The target is the ribosomal protein S12 methylthiotransferase RimO from Bartonella.

Target sequence: MAKQQKISTHLLKKKVGKRLQILIDESQGKIAKGLSQYDAPEIDGVVYISSRLPLRVGEFVIVKIERSDAYDLYGIAV

Starting binder sequence: MSELKRIMRKYIRKIRKAGDDPEAIERIHRELAEELGINFYVEREPGSNYPVFIFEVKPGAKFKLSKKGKPLRLRFKAKHAIFYLKKLARELQ

In silico complex, binder last:
């Protein structure tokens, strides 16, 4: 587990600073969870999104990735 | 890694290799459904260029959809297939 977690952390960290297309999967207005099409070791990893405007499930948005951890990405809808 | 996650990762890789080929994408989803032990149907609606993929849990199935008793209906462009495979993975339990 530790070896795969290190690989996952490294791969996700490469996305920091990138702008990714994200499908909104769950939303609570201006905060949402979304899905990317890029490779990661974890199928269940998500992108946590904050937005100035409300986000709707099923919408595609561009997200600037601001940070990562071993499992997930975090960013702001642009 | 759970068996579901292993299966879904396998089929995501197959979709990446197929690219934007609609027939390959449909075939891969049918194979996925067979491996998961769930029903798979395709509906083609007049006036639409994109089929609707329908996933339905069988009674006694090993994997269950999060919406109890309701089929999951997905319509997408071939180039968006990976997004919707990830969505399917999140809807399964």
């Amino acid at each position: 587990m530790a070896k795969q977690q290190k690989i996952s952390t490294h791969l996700l960290k490469k996305k920091v600073g990138k702008r990714l297309q994200i499908l909104i999967d769950e939303s609570q207005g201006k905060i949402a969870k979304g899905l990317s099409q890029y490779d990661a070791p974890e199928i269940d990893g998500v992108v946590y999104i904050s937005s100035r405007l409300p986000l709707r499930v099923g919408e595609f948005v561009i997200v600037k990735i601001e940070r990562s951890d071993a499992y997930d990405l975090y960013g702001i809808a642009v | 890694m759970s068996e579901l996650k292993r299966i879904m990762r396998k089929y995501i890789r197959k979709i990446r290799k197929a690219g934007d080929d609609p027939e390959a994408i449909e075939r891969i989803h049918r194979e996925l459904a067979e491996e998961l032990g769930i029903n798979f149907y395709v509906e083609r609606e007049p006036g639409s260029n994109y089929p609707v993929f329908i996933f339905e849990v069988k009674p006694g199935a090993k994997f269950k959809l999060s919406k109890k008793g309701k089929p999951l209906r997905l319509r997408f462009k071939a180039k968006h297939a990976i997004f919707y495979l990830k969505k399917l993975a999140r809807e399964l339990q």

All structures and binding effects described here are computed estimates that await confirmation by experiment.

## Step 1: R9Y+Y84R

R9Y+Y84R is strongly disfavored by the calculation. In the starting design, R9 in the binder's first helix lies against target P41 and hydrogen bonds to its backbone, while Y84 in the third helix touches target L23. The variant cannot be placed reliably on the target. Tyrosine may be unable to reach the backbone as arginine does, and a charge may be a poor neighbor for L23, but the two effects cannot be separated. The starting design remains the parent sequence.

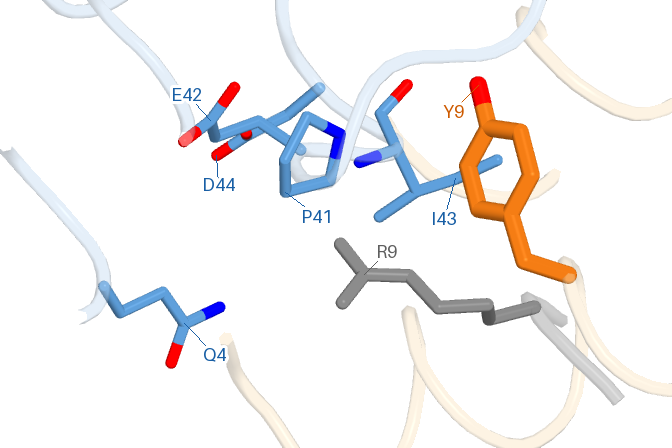
R9Y overlaid on the parent pose near target P41, E42 and I43, with the old side chain in gray, the new one in orange and target residues in blue. In every panel, a dashed line is a polar contact in that particular model; only those that persist from model to model count as bonds in the text.

## Step 2: F83R

F83R is predicted to be very harmful. The binder's F83, in the third helix, sits against a broad patch made of target strand residues Q21, I22, L23, L35 and F60 and loop residues S36 and Q37. With arginine there, no dependable binding geometry emerges. The likely reason is that a flexible, charged chain cannot replace a flat ring among leucines and a phenylalanine.

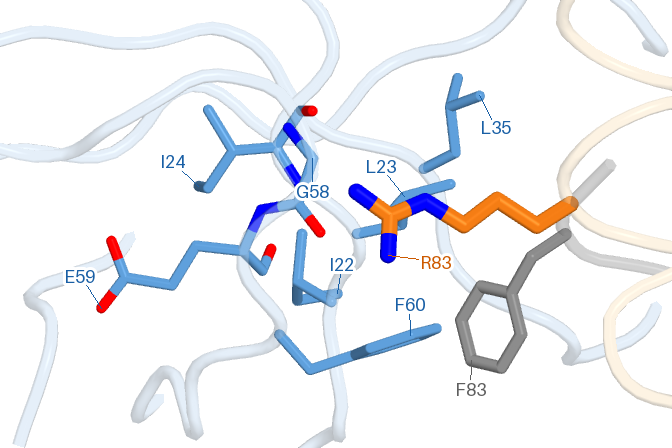
F83R overlaid on the parent pose, with target I22, L23, L35 and F60.

## Step 3: R16V+Y84F

The calculation disfavors R16V+Y84F by a wide margin. From the binder's first helix, R16 forms a salt bridge with target D39 and a hydrogen bond to the backbone of Q37. Valine is short and nonpolar, and it makes no lasting contact with the target. At binder position 84, phenylalanine touches target F60, whereas tyrosine touched L23. Losing the arginine's polar contacts is a plausible cause, although the shifted ring could also contribute.

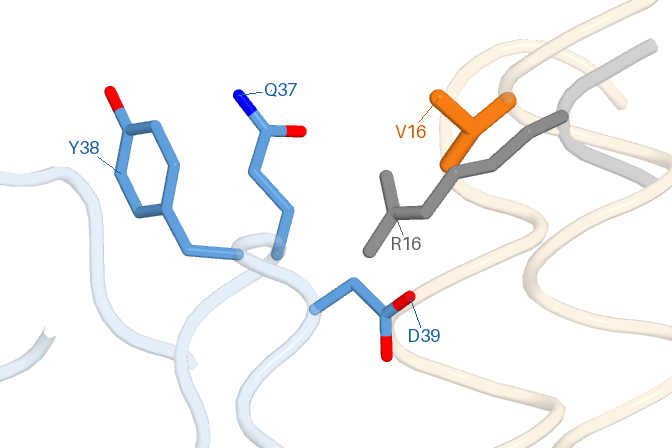
R16V beside target Q37, Y38 and D39.

## Step 4: R90D

R90D is predicted to do serious harm. R90, in the binder's third helix, pairs with the acidic target residues D25 and E26 and also rests against L35. The aspartate variant has no trustworthy modelled complex. Reversing the charge presumably turns attraction into repulsion, and the short side chain has little to offer L35.

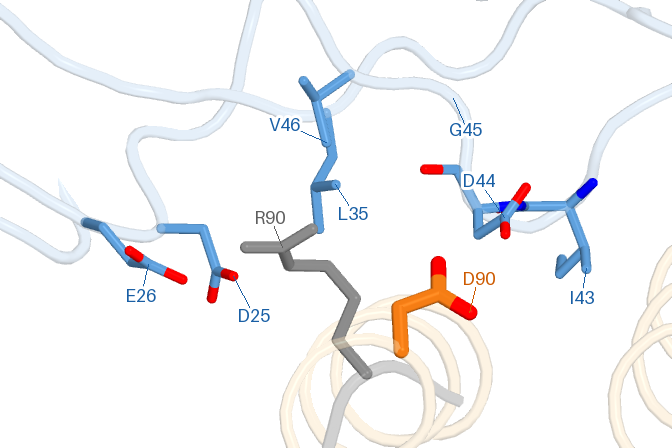
R90D overlaid on the parent pose, with target D25, E26 and L35.

## Step 5: I12T

I12T is heavily disfavored by the calculation. I12, in the binder's first helix, makes a hydrophobic contact with I43 in a target loop, and the smaller, more polar threonine does not maintain it. That loss may be only part of the explanation for so large an effect. Threonine is also less suited to a helix and could unsettle the segment that faces this loop.

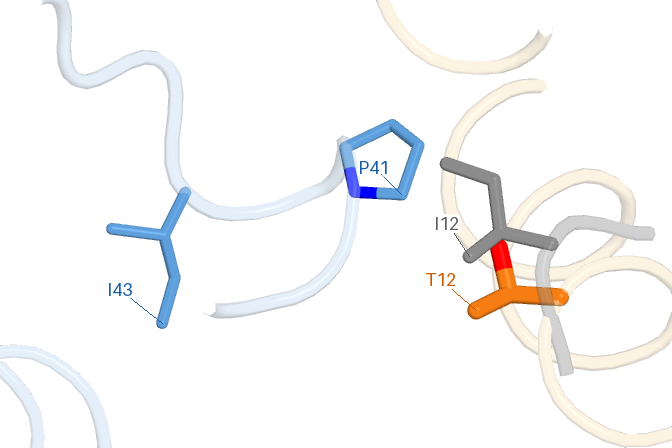
I12T near target P41 and I43.

## Step 6: R90Q

R90Q is predicted to be harmful. Glutamine at binder position 90 still touches target L35, but the salt bridges to D25 and E26 disappear. Elsewhere, binder K86 loses its close packing against target S36, and binder E91 is no longer near the like-charged D25. The penalty is smaller than for R90D, which suggests an order of preference beside these target acids: positive first, neutral next and negative last.

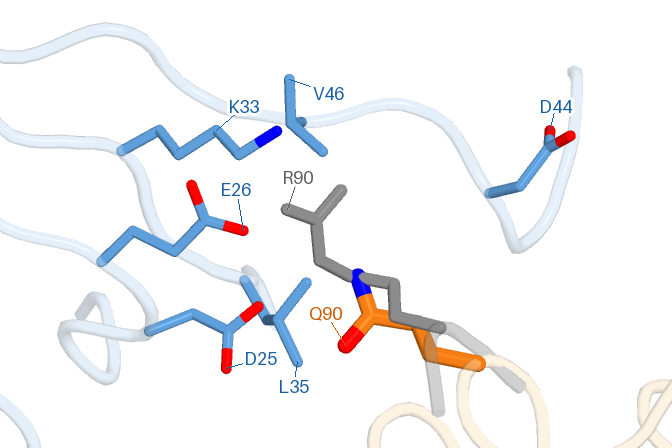
R90Q with target D25, E26 and L35.

## Step 7: K5L+F83V

The calculation comes out strongly against K5L+F83V. In the binder's first helix, K5 touches target I43 and forms a salt bridge with D44; leucine keeps only the I43 contact. Valine at binder position 83 still meets target L23, S36, Q37 and F60 but no longer reaches Q21, I22 or L35. Binder Y84 gains a contact with target F60, while K86 stops packing against S36. Both the missing charge pair and the poorly covered patch could matter, and this step cannot divide the cost between them.

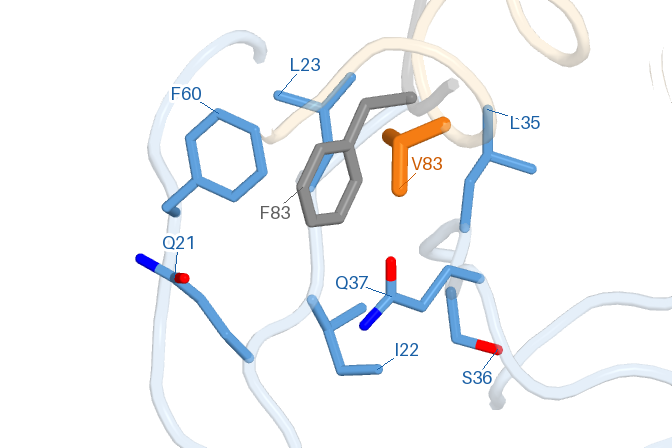
F83V with target Q21, I22, L23, L35, S36, Q37 and F60.

## Step 8: P71K+A89R

P71K+A89R is predicted to be harmless, with no clear benefit, and is not carried forward. Binder position 71 lies in a loop and does not engage the target as either residue. A89, in the third helix, touches target I43, whereas arginine there forms salt bridges with D39 and D44. At the same time, binder M8 and I12 lose contact with I43, and R16 loses its salt bridge with D39. The new charge pairs may roughly offset the contacts given up.

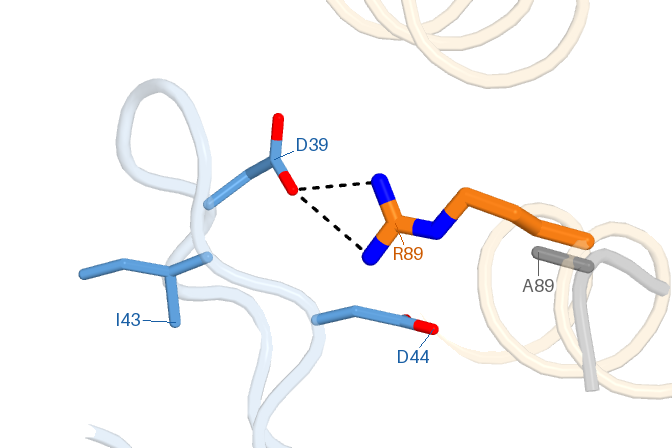
A89R with target D39, I43 and D44.

## Step 9: K5E+M8Y

A large penalty is predicted for K5E+M8Y. Both positions are in the binder's first helix, where K5 pairs with target D44 and both K5 and M8 touch I43. The calculation finds no convincing placement for the variant. Glutamate would be expected to repel D44, and a bulky tyrosine might crowd I43, so either substitution or both could be responsible.

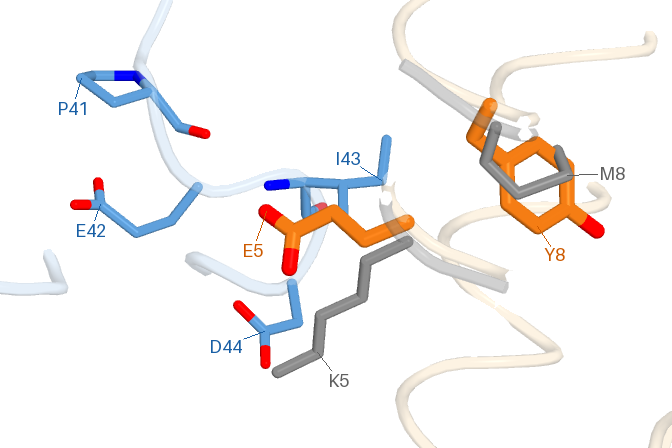
K5E+M8Y overlaid on the parent pose, with target P41, E42, I43 and D44.

## Step 10: R9G+I82Y

R9G+I82Y is sharply disfavored by the calculation. In the parent sequence, binder R9 engages target P41, and I82 in the third helix lies against target Q37. How the variant would sit on the target is left unresolved. Glycine removes the side chain that reached P41 and tends to weaken helices, while tyrosine may be too large for the space beside Q37. Neither explanation is tested on its own.

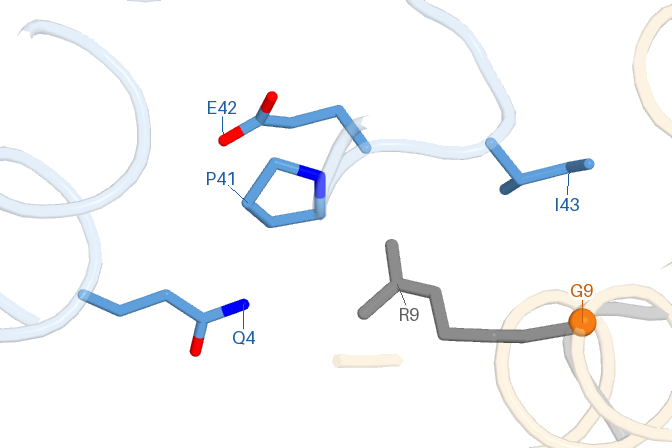
R9G overlaid on the parent pose near target P41, E42 and I43.

## Step 11: M8I+I15V

M8I+I15V is predicted to be helpful and becomes the new parent sequence. Both substitutions are conservative and lie in the binder's first helix. Isoleucine at position 8 touches target I43, as methionine did, and position 15 has no persistent target contact before or after. The only other change is that binder K86 no longer packs against target S36, so the contacts do not explain the gain. A stiffer side chain against I43 or a better fit within the binder is possible, but neither substitution can be credited alone.

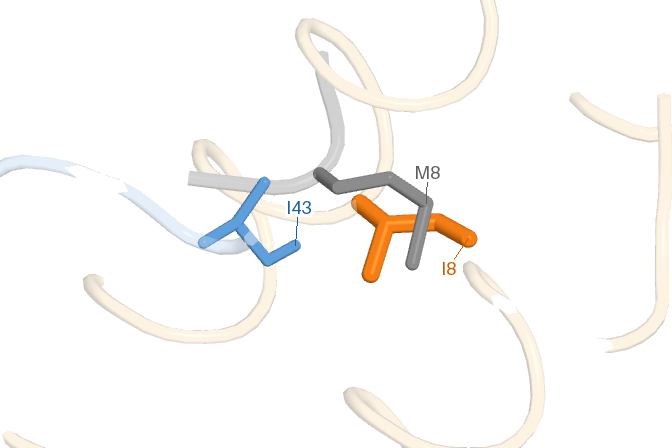
M8I beside target I43.

## Step 12: F83Y

The calculation is essentially indifferent to F83Y, and the parent sequence keeps its phenylalanine. Tyrosine at binder position 83 covers the same target residues, including L23, L35 and F60, and adds a hydrogen bond to the backbone of Q21. The ring appears to be what this site needs. The extra hydrogen bond may only repay the cost of removing water from the hydroxyl group.

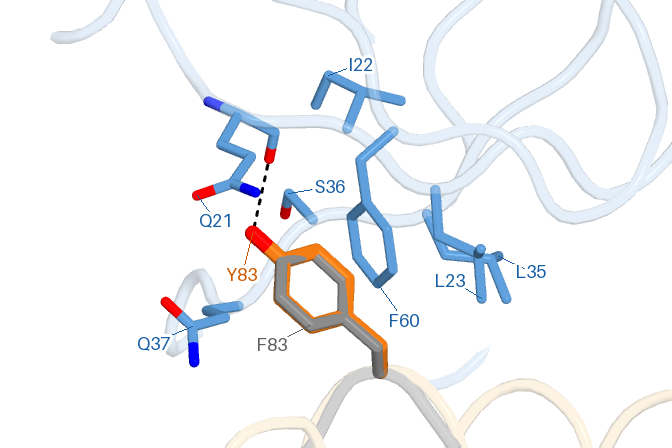
F83Y with target Q21, I22, L23, L35, S36, Q37 and F60.

## Step 13: F83I

F83I is predicted to be very harmful. Isoleucine at binder position 83 retains contact with target L23, L35, S36, Q37 and F60, and a backbone hydrogen bond to Q37 appears, but Q21 and I22 are now out of reach. Hydrophobicity alone therefore seems insufficient. Of the residues tried here, only phenylalanine and tyrosine are seen to span the whole patch, probably because their rings are both longer and flatter than a branched aliphatic group.

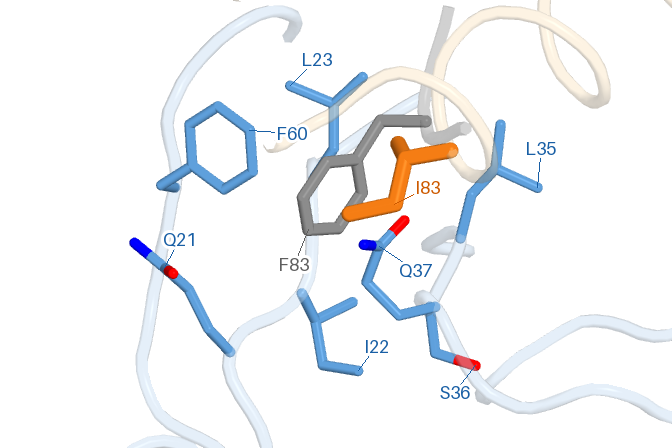
F83I with target Q21, I22, L23, L35, S36, Q37 and F60.

## Step 14: K70E

K70E is favored by the calculation and joins M8I+I15V in the parent sequence. Position 70 is in a binder loop, and neither lysine nor glutamate holds a contact with the target. The one new interface contact is a hydrogen bond from binder K86 to target S36. The benefit is presumably indirect, perhaps through charge balance within the lysine-rich loop, but the contacts do not establish a mechanism.

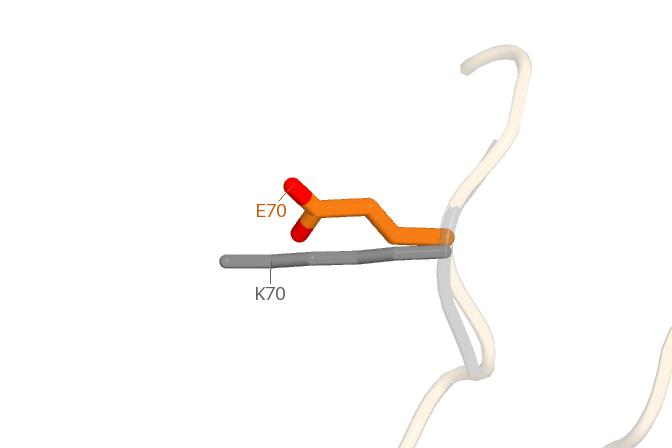
K70E, with no target residue close enough to be drawn.

## Step 15: R9K+A78P

R9K+A78P is predicted to be about neutral and is not retained. In the current parent sequence, binder R9 forms a salt bridge with target E42. Lysine instead hydrogen bonds to the backbone of P41, as arginine did in the starting design. Position 78, in a binder loop, makes no sustained target contact as alanine or proline. The result suggests that either long, basic side chain can serve at position 9, although an offsetting effect of the proline cannot be excluded.

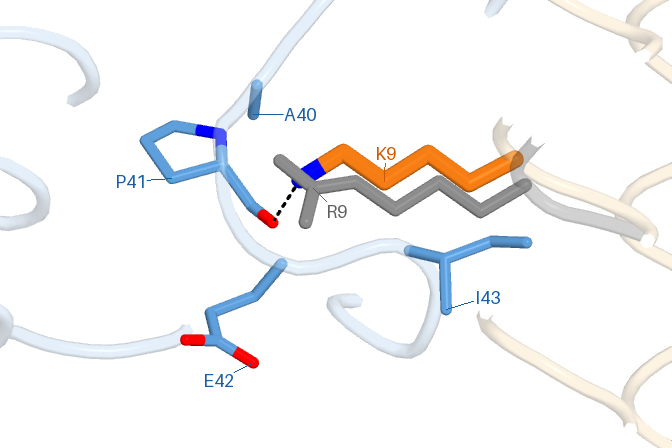
R9K with target A40, P41, E42 and I43.

## Step 16: H29N

The calculation disfavors H29N. This position is in the binder's second helix, and neither histidine nor asparagine is in regular contact with the target, so the interface offers no explanation. Asparagine is a relatively poor helix former and may weaken the fold that holds the binding helices in place.

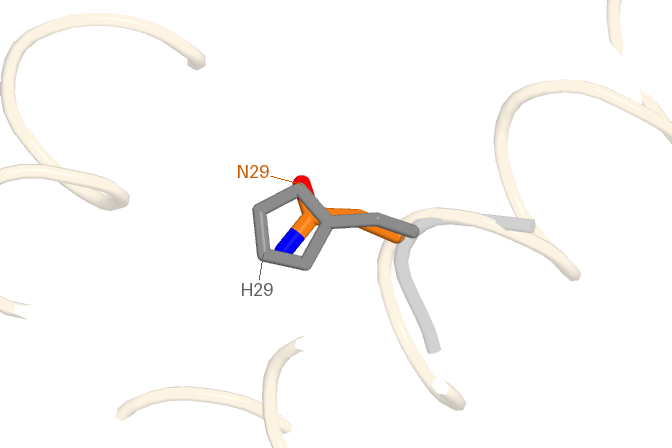
H29N, with no target residue near enough to appear.

## Step 17: K5L

K5L on its own is predicted to be harmful. Binder K5 lies against target D44 and forms a salt bridge with it, while leucine touches I43 instead. Binder K86 also loses its hydrogen bond to target S36, and A89 loses contact with I43. The new hydrophobic contact apparently does not make up for these losses. A preference for positive charge beside D44 would fit this result as well as the earlier pairs containing K5L and K5E.

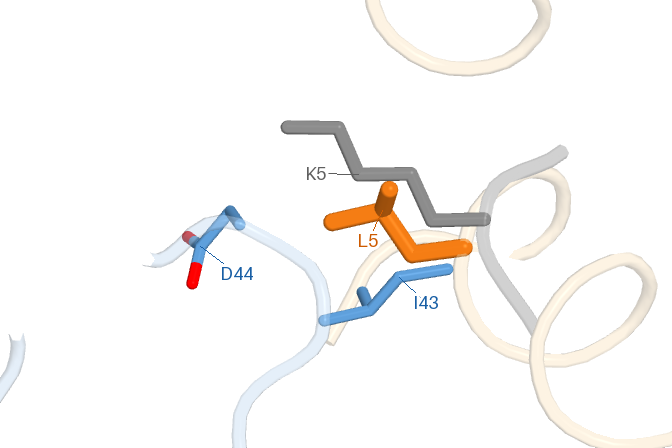
K5L with target I43 and D44.

## Step 18: F83R+Y84R

F83R+Y84R is strongly disfavored by the calculation and leaves the parent sequence unchanged. These neighboring binder rings normally cover the target patch around L23, with F83 also reaching L35 and F60. With both replaced by arginine, the complex cannot be modelled with confidence. F83R alone was similarly damaging in the starting design, so this step says little about position 84 itself.

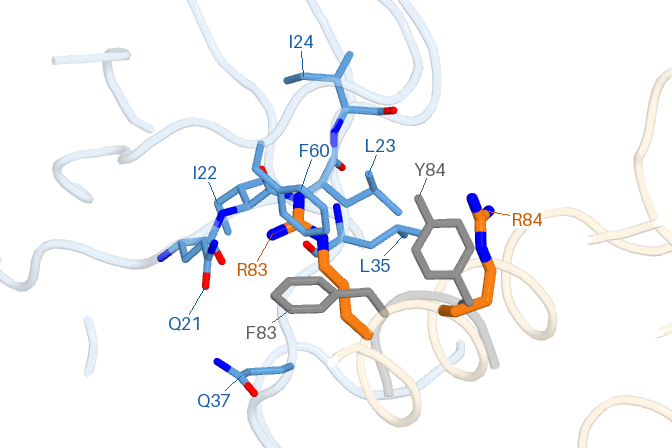
F83R+Y84R overlaid on the parent pose, with target I22, L23, L35, Q37 and F60.

## The resulting design

The best design carries M8I+I15V+K70E. It is favored over the starting design by the calculation, and its interface is predicted with confidence.

Final binder sequence: MSELKRIIRKYIRKVRKAGDDPEAIERIHRELAEELGINFYVEREPGSNYPVFIFEVKPGAKFKLSKKGEPLRLRFKAKHAIFYLKKLARELQ

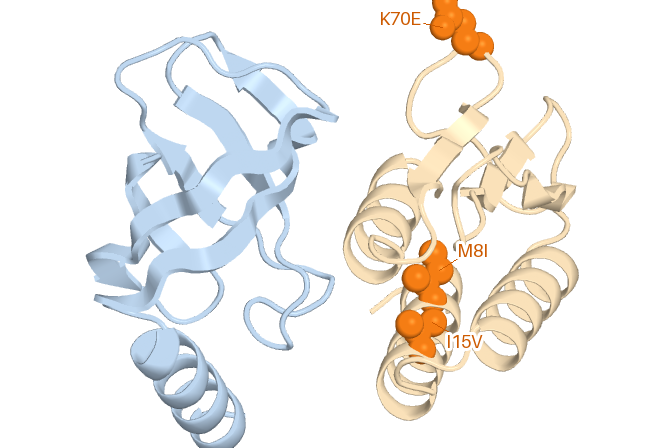
The whole final complex, with the target in pale blue, the binder in pale orange and the side chains that differ from the start as orange spheres.

## What the predictions favor for this target

The predictions favor an aromatic ring at binder position 83, either phenylalanine or tyrosine, spanning the target patch from Q21 and I22 to L23, L35 and F60. Isoleucine and arginine both fare badly there, as does valine in a paired substitution. Binder H80, I82 and Y84 border this patch, but their individual requirements are untested.

Around the ring, long basic side chains suit the target's acids and exposed backbone. The clearest cases are binder R90, facing D25 and E26, and K5, facing D44. In the final model, binder R9 also pairs with E42 and K87 with D25, while R16 and K86 hydrogen bond to the target loop that begins at S36. Removing or reversing the charge at position 90, or removing it at position 5, is predicted to weaken binding.

Target I43 is met by modest nonpolar side chains, binder I8 and A89. Isoleucine is also preferred to threonine at position 12, even though I12 has no steady contact in the final model. Away from the interface, the calculation favors glutamate over lysine at position 70 and histidine over asparagine at position 29. Added polar contacts are no guarantee of improvement, and the predictions favor keeping the aromatic anchor and its basic neighbors intact.